User: How can a small protein grip a surface where charged arginines and an aspartate lie beside prolines and aromatic rings? The target is the bacterial ferric uptake regulation protein.

Target sequence: MSARALPYRPHNHDACVRQALADARTICQQQNARLTPTRERVLELIWQSHKPLGAYDVLAELTSEGHNAAPPTVYRALDFLQQQGLVHRIASLNAFTGCAHAGEHHTGMFLICRACGNVLELTNTSVSTAILNAAGAEAFRTETVTLEVAGLCPGCQTEQHHE

Starting minibinder: MSKIEELVEKASKELGISPQEILNKLGIDHFYIVLENPEYADPNIDDADKVFPLLFFEKDPETGKITATYYFYDGEDYEELDSIEL

In silico complex, binder last:
Amino acid sequence: MSARALPYRPHNHDACVRQALADARTICQQQNARLTPTRERVLELIWQSHKPLGAYDVLAELTSEGHNAAPPTVYRALDFLQQQGLVHRIASLNAFTGCAHAGEHHTGMFLICRACGNVLELTNTSVSTAILNAAGAEAFRTETVTLEVAGLCPGCQTEQHHE
Amino acid sequence: MSKIEELVEKASKELGISPQEILNKLGIDHFYIVLENPEYADPNIDDADKVFPLLFFEKDPETGKITATYYFYDGEDYEELDSIEL
């Protein structure tokens, strides 16, 4: 099964995590970056979670596993993983999710379920082109794009119909 | 004045803005500054292998209290050397 996220459907999550870690090792090797055991474990924890994780959730888990971890342990690992394109920060949640499209050029577009907290990262060329064209019409040089969309995933729609 | 208070004042002067203003006005809950280490700027040495002191600023989301913590990274672990509420 592909390492790409399938957060709204049943799947073999362990296989997705294993594939994401294998991809991360390849990407880091190609970029001459070291995926240390700590950096890899933080990435693994983020991918094992069904919801975006905050830095203190990661810290608590590392500490429970017996690591000698402190807040900078986690934040510097997250900085590295973001620099390598392996995780994304979801600003509205102040939390981190694994990049389903690591190693690819893409727009960061996230569908966030307000009921369960699950996040789907997706790419859509029509949307990214529209954003770049709109910015270009204003002579703006776009460097990064992040799009966060709040709503209800298919699973939560059946539970939320009463409201 | 304690060493950590001196470091915080120096950082505020160099940044041109206090750590409290950074955390409150930018709406972020933390940031850090790597201190006094030419190796940190060296692109040929991986951050995981560097040895450096670090000043970590954090805002508690429940109380709003802001702390500065002075850490030393020895290449494996962070040792907390001092902490102060700002």

Advisor: It has to cover nonpolar patches while giving nearby charges partners to replace the water they lose. This binder lays its strands against the target helix bearing Pro72, Tyr75, Arg76 and Asp79, with loops reaching outward. All structures and outcomes here are computed predictions, not experimental measurements.

User: The first round makes Tyr32Phe, Tyr40Trp and Tyr78Leu in the binder. What happens?

Advisor: Tyr32 hydrogen-bonds to target Asp79, Tyr40 and Tyr78 do so to target Arg76, and Tyr78 also covers target Pro72 and Thr73. Predicted binding is sharply reduced, with no reliable placement of the binder. Losing the hydroxyls may leave charges unpartnered, but no single replacement can be blamed.

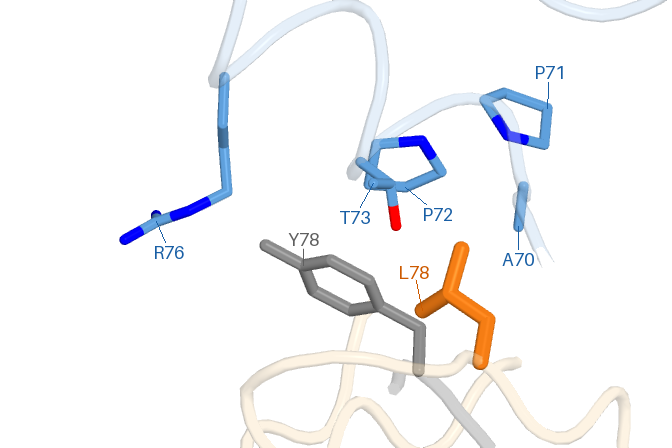
Tyr78Leu near target Pro72, Thr73 and Arg76, with the old side chain gray, the new one orange and target residues blue. Throughout, dashed lines are the polar contacts of just the one model drawn; only those that persist from model to model count as bonds in the text.

User: What about Asp29Asn?

Advisor: Asp29, in a loop, hydrogen-bonds to target Asn94. Predicted binding is essentially unchanged. Asn29 makes no lasting contact, suggesting that the bond contributes little. The starting sequence remains the working design.

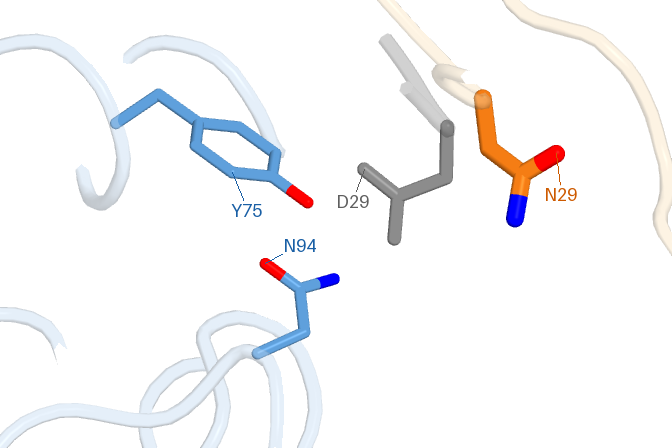
Asp29Asn with target Tyr75 and Asn94.

User: And Tyr71Thr with Asp77Thr?

Advisor: Tyr71, on the third strand, rests on target Ala70 and Pro72, while Asp77 touches target Asn68 from a loop. The variant ranks far lower and has no dependable pose. Threonine may be too short to replace a ring lying against proline, though either replacement could be responsible.

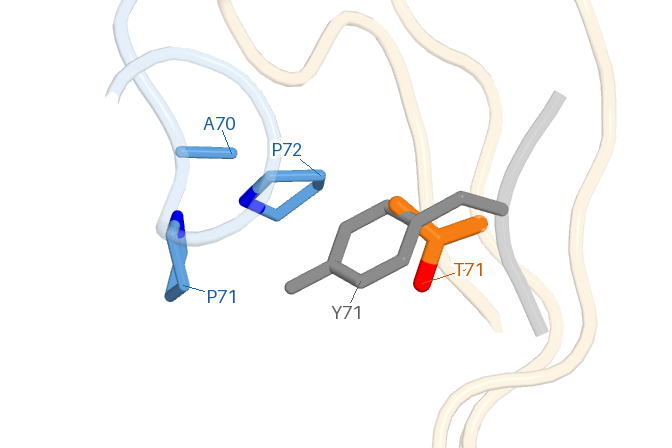
Tyr71Thr laid onto the earlier pose, beside target Ala70, Pro71 and Pro72.

User: How do Asp46Tyr and Phe52Arg fare?

Advisor: Asp46, in a loop, touches target Arg34 and forms a salt bridge with target Arg39. Phe52, on the second strand, lies against target Arg76. The pair is predicted to bind much worse, and no clear pose emerges. Removing an acid and adding a positive charge plausibly both disagree with this arginine-rich surface.

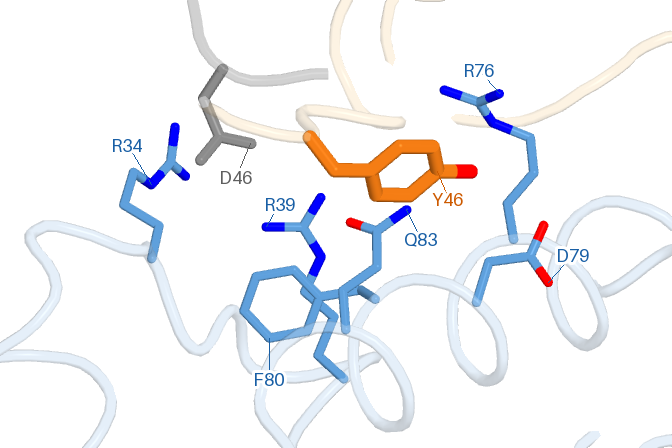
Asp46Tyr laid onto the earlier pose, with target Arg34, Arg39 and Arg76 among the residues drawn.

User: What does Phe56Leu do?

Advisor: Phe56, on the second strand, contacts target Pro71, Pro72 and Tyr75. The replacement is predicted to boost binding and enters the working design. Leu56 touches only Tyr75, but binder Glu58 now also packs against that tyrosine and hydrogen-bonds to it. The smaller hydrophobic side chain may let its neighbor settle closer.

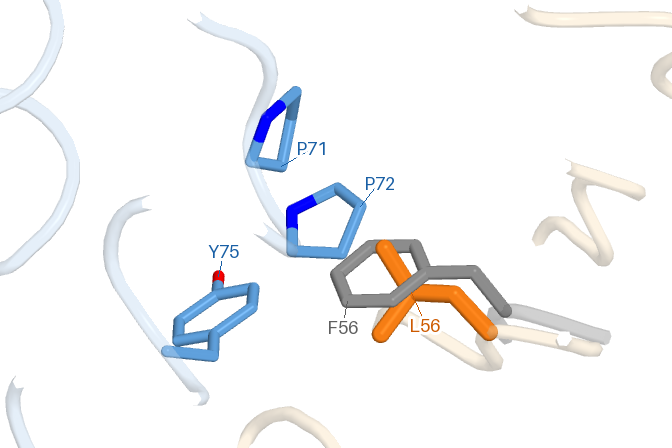
Phe56Leu with target Pro71, Pro72 and Tyr75.

User: What about Asp47Ser?

Advisor: Asp47, in a loop, only grazes target Arg39 and Arg76. The serine variant ranks lower and is dropped. Ser47 has no steady partner, and binder Phe52 loses contact with Arg76. A negative charge probably helps near these arginines even without close contact.

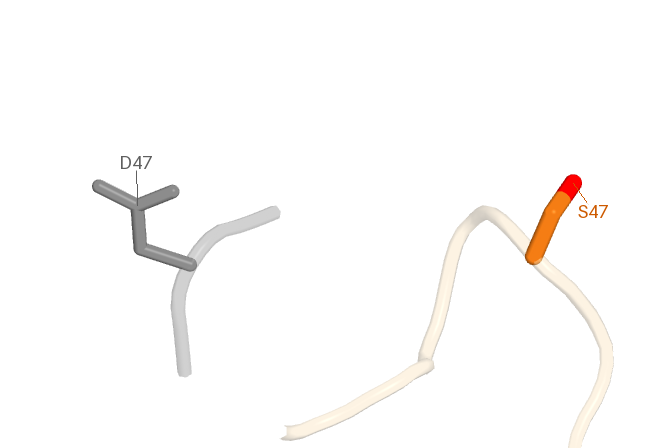
Asp47Ser with the old binder laid onto the new pose and no target residue near enough to draw.

User: Suppose Asp29Asn is combined with Pro53Tyr and Lys59Arg?

Advisor: Asp29 bonds to target Asn94, while Pro53 and Lys59, on the second strand, have no regular target partners. Predicted binding is improved, and all three are carried forward. Asn29 merely brushes Asn94, Tyr53 and Arg59 make no stable target contact, and binder Asp46 stops touching target Arg34. These contacts do not explain the gain. Asp29Asn alone was neutral earlier, hinting at an indirect effect of the other replacements.

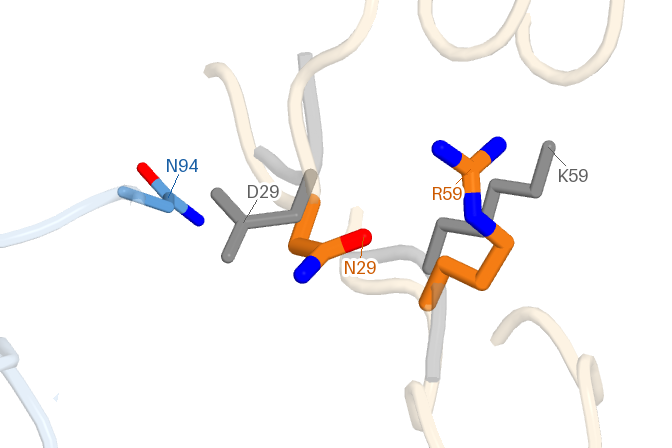
Asp29Asn and Lys59Arg, with target Asn94.

User: And Asp47Glu with Asp82Glu?

Advisor: Asp47 now forms a salt bridge with target Arg76, and Asp82, on the fourth strand, has no consistent target contact. The variant ranks about the same, so the working design stands. Glu47 keeps the bridge, Glu82 stays unengaged, and binder Asp46 trades its bridge to target Arg39 for contact with target Arg34. Charge seems to matter more than length at position 47.

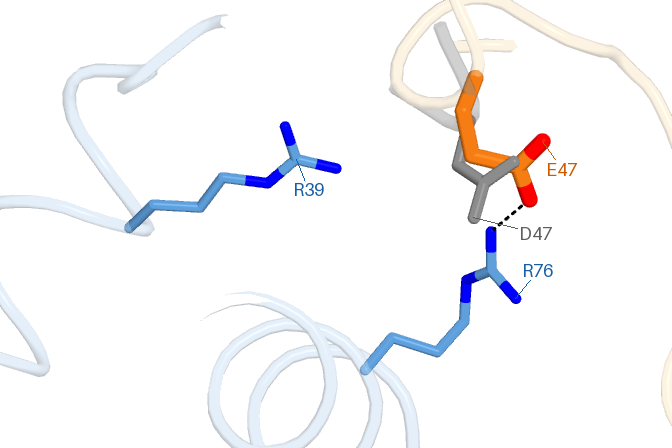
Asp47Glu with target Arg39 and Arg76.

User: What comes of Asp46Phe and Tyr71Phe?

Advisor: Asp46 pairs with target Arg39, and Tyr71 lies on target Pro72. Together the replacements are predicted to diminish binding greatly, leaving the pose uncertain. This echoes the earlier variant with a ring at position 46, so losing the acid is a plausible cause, though the missing hydroxyl at 71 may also matter.

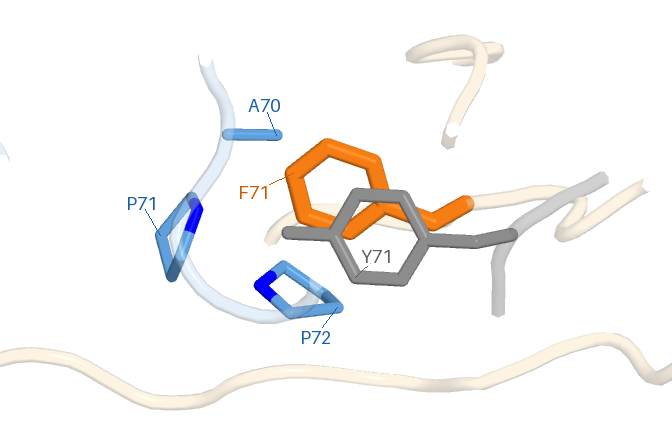
Tyr71Phe with target Ala70, Pro71 and Pro72.

User: How about Tyr32Leu and Val34Asn?

Advisor: Tyr32, on the first strand, contacts target Tyr75 and Arg76 and hydrogen-bonds to target Asp79. Val34, in a loop, skims Arg76. This variant is predicted to bind better and becomes the working design.

Leu32 still covers Tyr75 and Arg76, while Asn34 has no steady target contact. Binder His30 takes over the bond to Asp79, the Tyr40 backbone bonds to Arg76, and Asn29 rests on target Asn94. Binder Asp46 and Asp49 lose their bridges to target Arg39 and Arg34, and Phe52 leaves Arg76. Leucine may make room for this rearrangement, but its effect cannot be separated from that of Asn34.

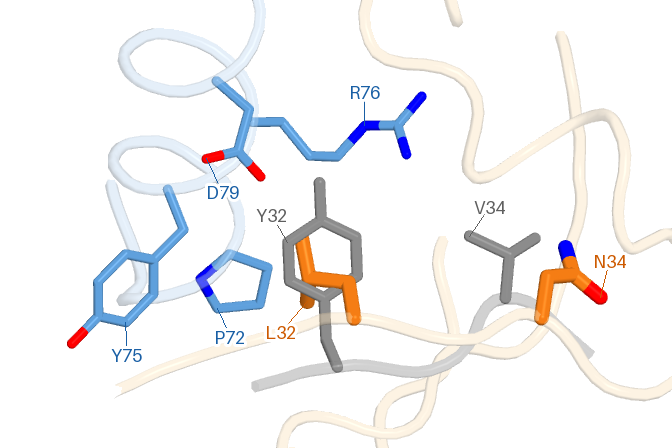
Tyr32Leu and Val34Asn with target Pro72, Tyr75, Arg76 and Asp79.

User: What happens with Gly27Tyr, His30Arg and Asn44Ile?

Advisor: The Gly27 backbone hydrogen-bonds to target Arg89, His30 lies on target Tyr75 and bonds to Asp79, and Asn44 bonds to target Gln84. The trio ranks far lower. Tyr27 hardly reaches Arg89, Arg30 keeps only the Tyr75 contact, and Ile44 has no lasting partner. The binder's Ile45 backbone also releases target Arg39. The lost hydrogen bonds probably outweigh any benefit from larger or greasier side chains.

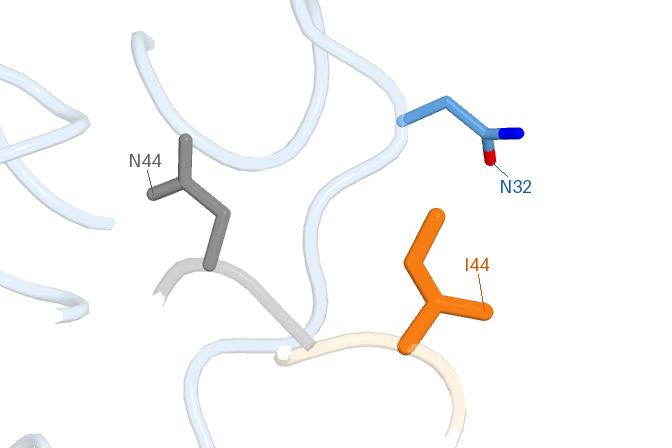
Asn44Ile with target Asn32, the old binder laid onto the new pose.

User: And Ile28Asn with Tyr78Ala?

Advisor: Ile28, in a loop, leans on target Arg89. Tyr78, on the fourth strand, covers target Pro72 and Thr73 and bonds to Arg76. Predicted binding is reduced. Asn28 keeps its contact and adds a hydrogen bond to Arg89, but Ala78 reaches only Pro72. Binder Tyr73 now touches Arg76, while the Ile45 backbone loses target Arg39. The missing ring is the likelier cause, though it is not isolated here.

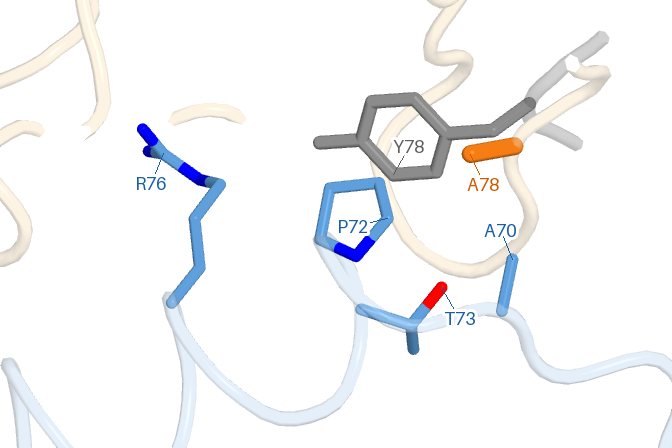
Tyr78Ala with target Ala70, Pro72, Thr73 and Arg76.

User: What does Tyr78Thr do alone?

Advisor: It replaces the same ring spanning target Pro72, Thr73 and Arg76, and is predicted to bind far worse. Thr78 touches only target Ala70 and Pro72. Binder Leu32 loses target Tyr75, and the backbone bonds from binder Tyr40 and Ile45 disappear. Tyrosine apparently offers a breadth and reach that threonine cannot match, consistent with the leucine and alanine variants.

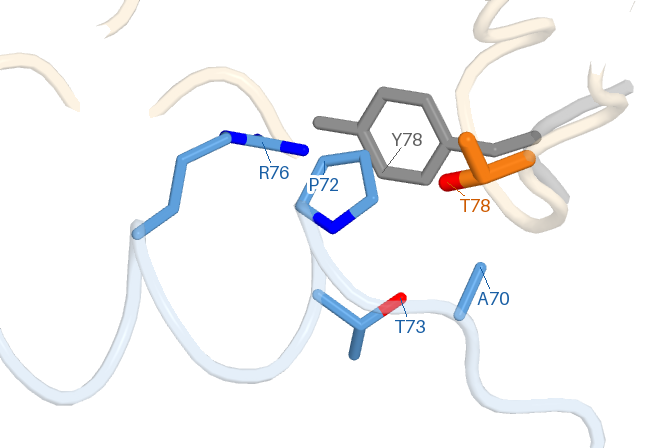
Tyr78Thr with target Ala70, Pro72, Thr73 and Arg76.

User: What about Ile28Trp, Pro43Asp and Asn44Ile?

Advisor: Ile28 contacts target Arg89, and Asn44 bonds to target Gln84. Pro43, in a loop, nestles against target Asp79, Phe80 and Gln83, its backbone bonding to Arg39. The combination ranks lower. Trp28 and Asp43 only graze target Arg89 and Arg76, respectively, while Ile44 finds Phe80. The backbone bonds from binder Tyr40 and Ile45 vanish, suggesting that proline's rigidity may help position this loop.

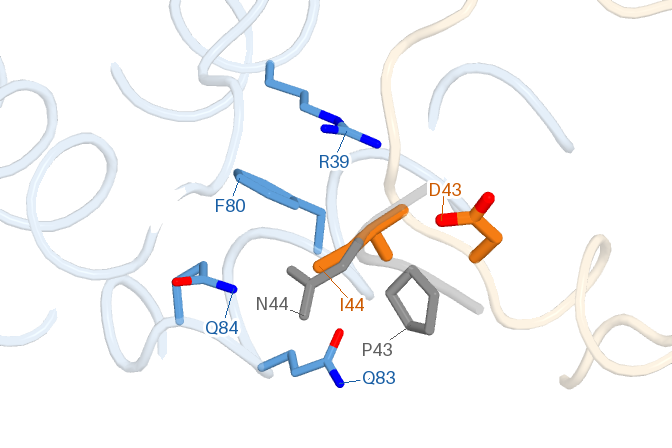
Pro43Asp and Asn44Ile with target Arg39, Phe80, Gln83 and Gln84, the old binder laid onto the new pose.

User: How do His30Asn, Leu32Pro and Asp77Glu fare?

Advisor: His30 and Leu32 share target Tyr75 and also engage its neighbors Asp79 and Arg76, respectively. Asp77 touches target Asn68. Predicted binding is greatly reduced. Asn30 bonds to target Arg89 instead, Pro32 retains only Tyr75, and Glu77 keeps Asn68. Other contacts shift, with binder Glu36 gaining a bridge to Arg76 and Gly27 losing Arg89. Proline lacks a backbone NH and may distort the first strand, although losing histidine could contribute too.

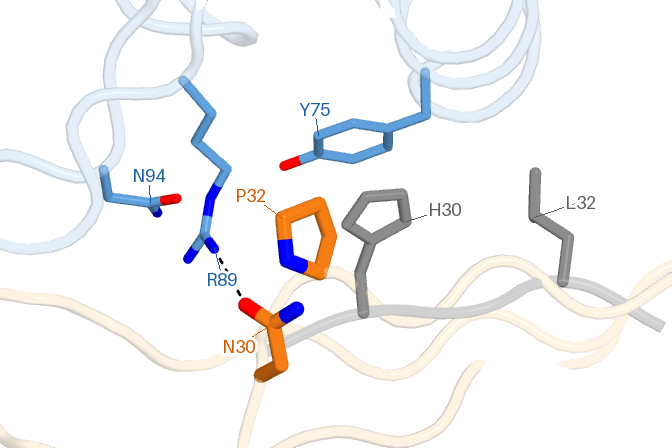
Leu32Pro and His30Asn with target Tyr75, Arg89 and Asn94, the old binder laid onto the new pose.

User: And Leu56Phe with Glu58Arg?

Advisor: Leu56 touches target Tyr75, while Glu58, on the same strand, packs against and hydrogen-bonds to target Tyr56 and Tyr75. The variant ranks much lower. Phe56 reaches target Pro71 as well as Tyr75, but Arg58 loses the bond to Tyr56, and binder Leu32 leaves Tyr75. Phenylalanine was already less favored here, and the charge reversal may add to the cost.

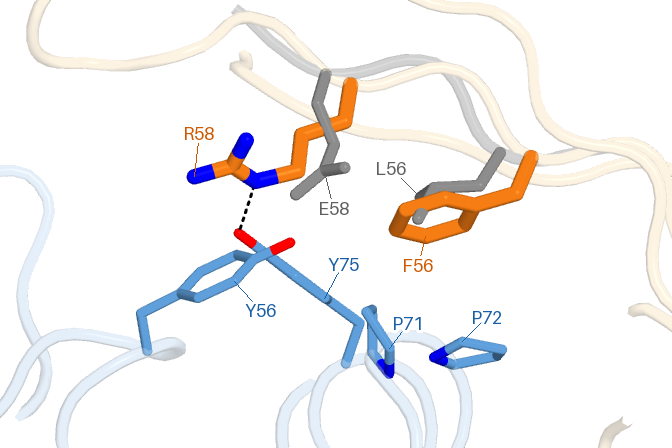
Glu58Arg and Leu56Phe with target Tyr56, Pro71, Pro72 and Tyr75.

User: Which design comes out best overall?

Advisor: The working design from round ten, carrying Asp29Asn, Tyr32Leu, Val34Asn, Pro53Tyr, Phe56Leu and Lys59Arg. It is predicted to bind far better than the start, with a confidently modelled interface.

Final sequence: MSKIEELVEKASKELGISPQEILNKLGINHFLINLENPEYADPNIDDADKVFYLLLFERDPETGKITATYYFYDGEDYEELDSIEL

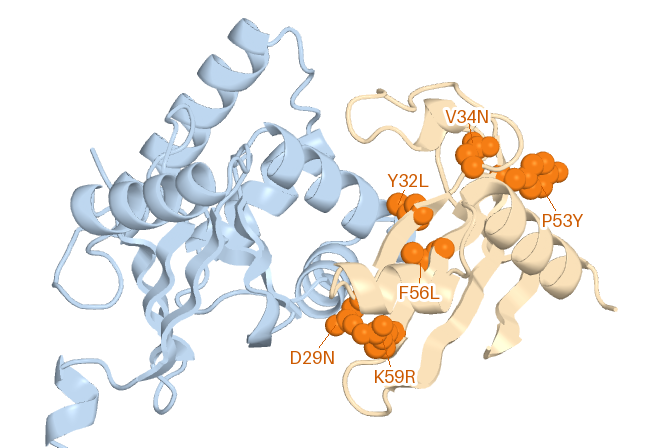
The final complex, with the target pale blue, the binder pale orange and side chains that differ from the start as orange spheres.

User: What does this target want from a binder?

Advisor: The predictions favor tyrosine at binder position 78, spanning target Pro72, Thr73 and Arg76, with Tyr71 also covering Pro72. Around target Tyr75 they favor leucine at 56 and, less certainly, at 32. Binder His30 supplies a partner for target Asp79, and Glu58 bonds to target Tyr56 and Tyr75.

They also favor acids at binder positions 46 and 47, which in the final model pair with target Arg34 and Arg76. Binder Gly27, Tyr40, Pro43 and Ile45 anchor the loops through backbone bonds to target arginines, and Asn44 reaches target Gln84.

They disfavor small residues at binder position 78, phenylalanine at 56 and loss of charge at 47. On weaker evidence from combined replacements, they also argue against rings at 46, proline at 32, arginine at 52 or 58, and replacing His30, Pro43 or Tyr71.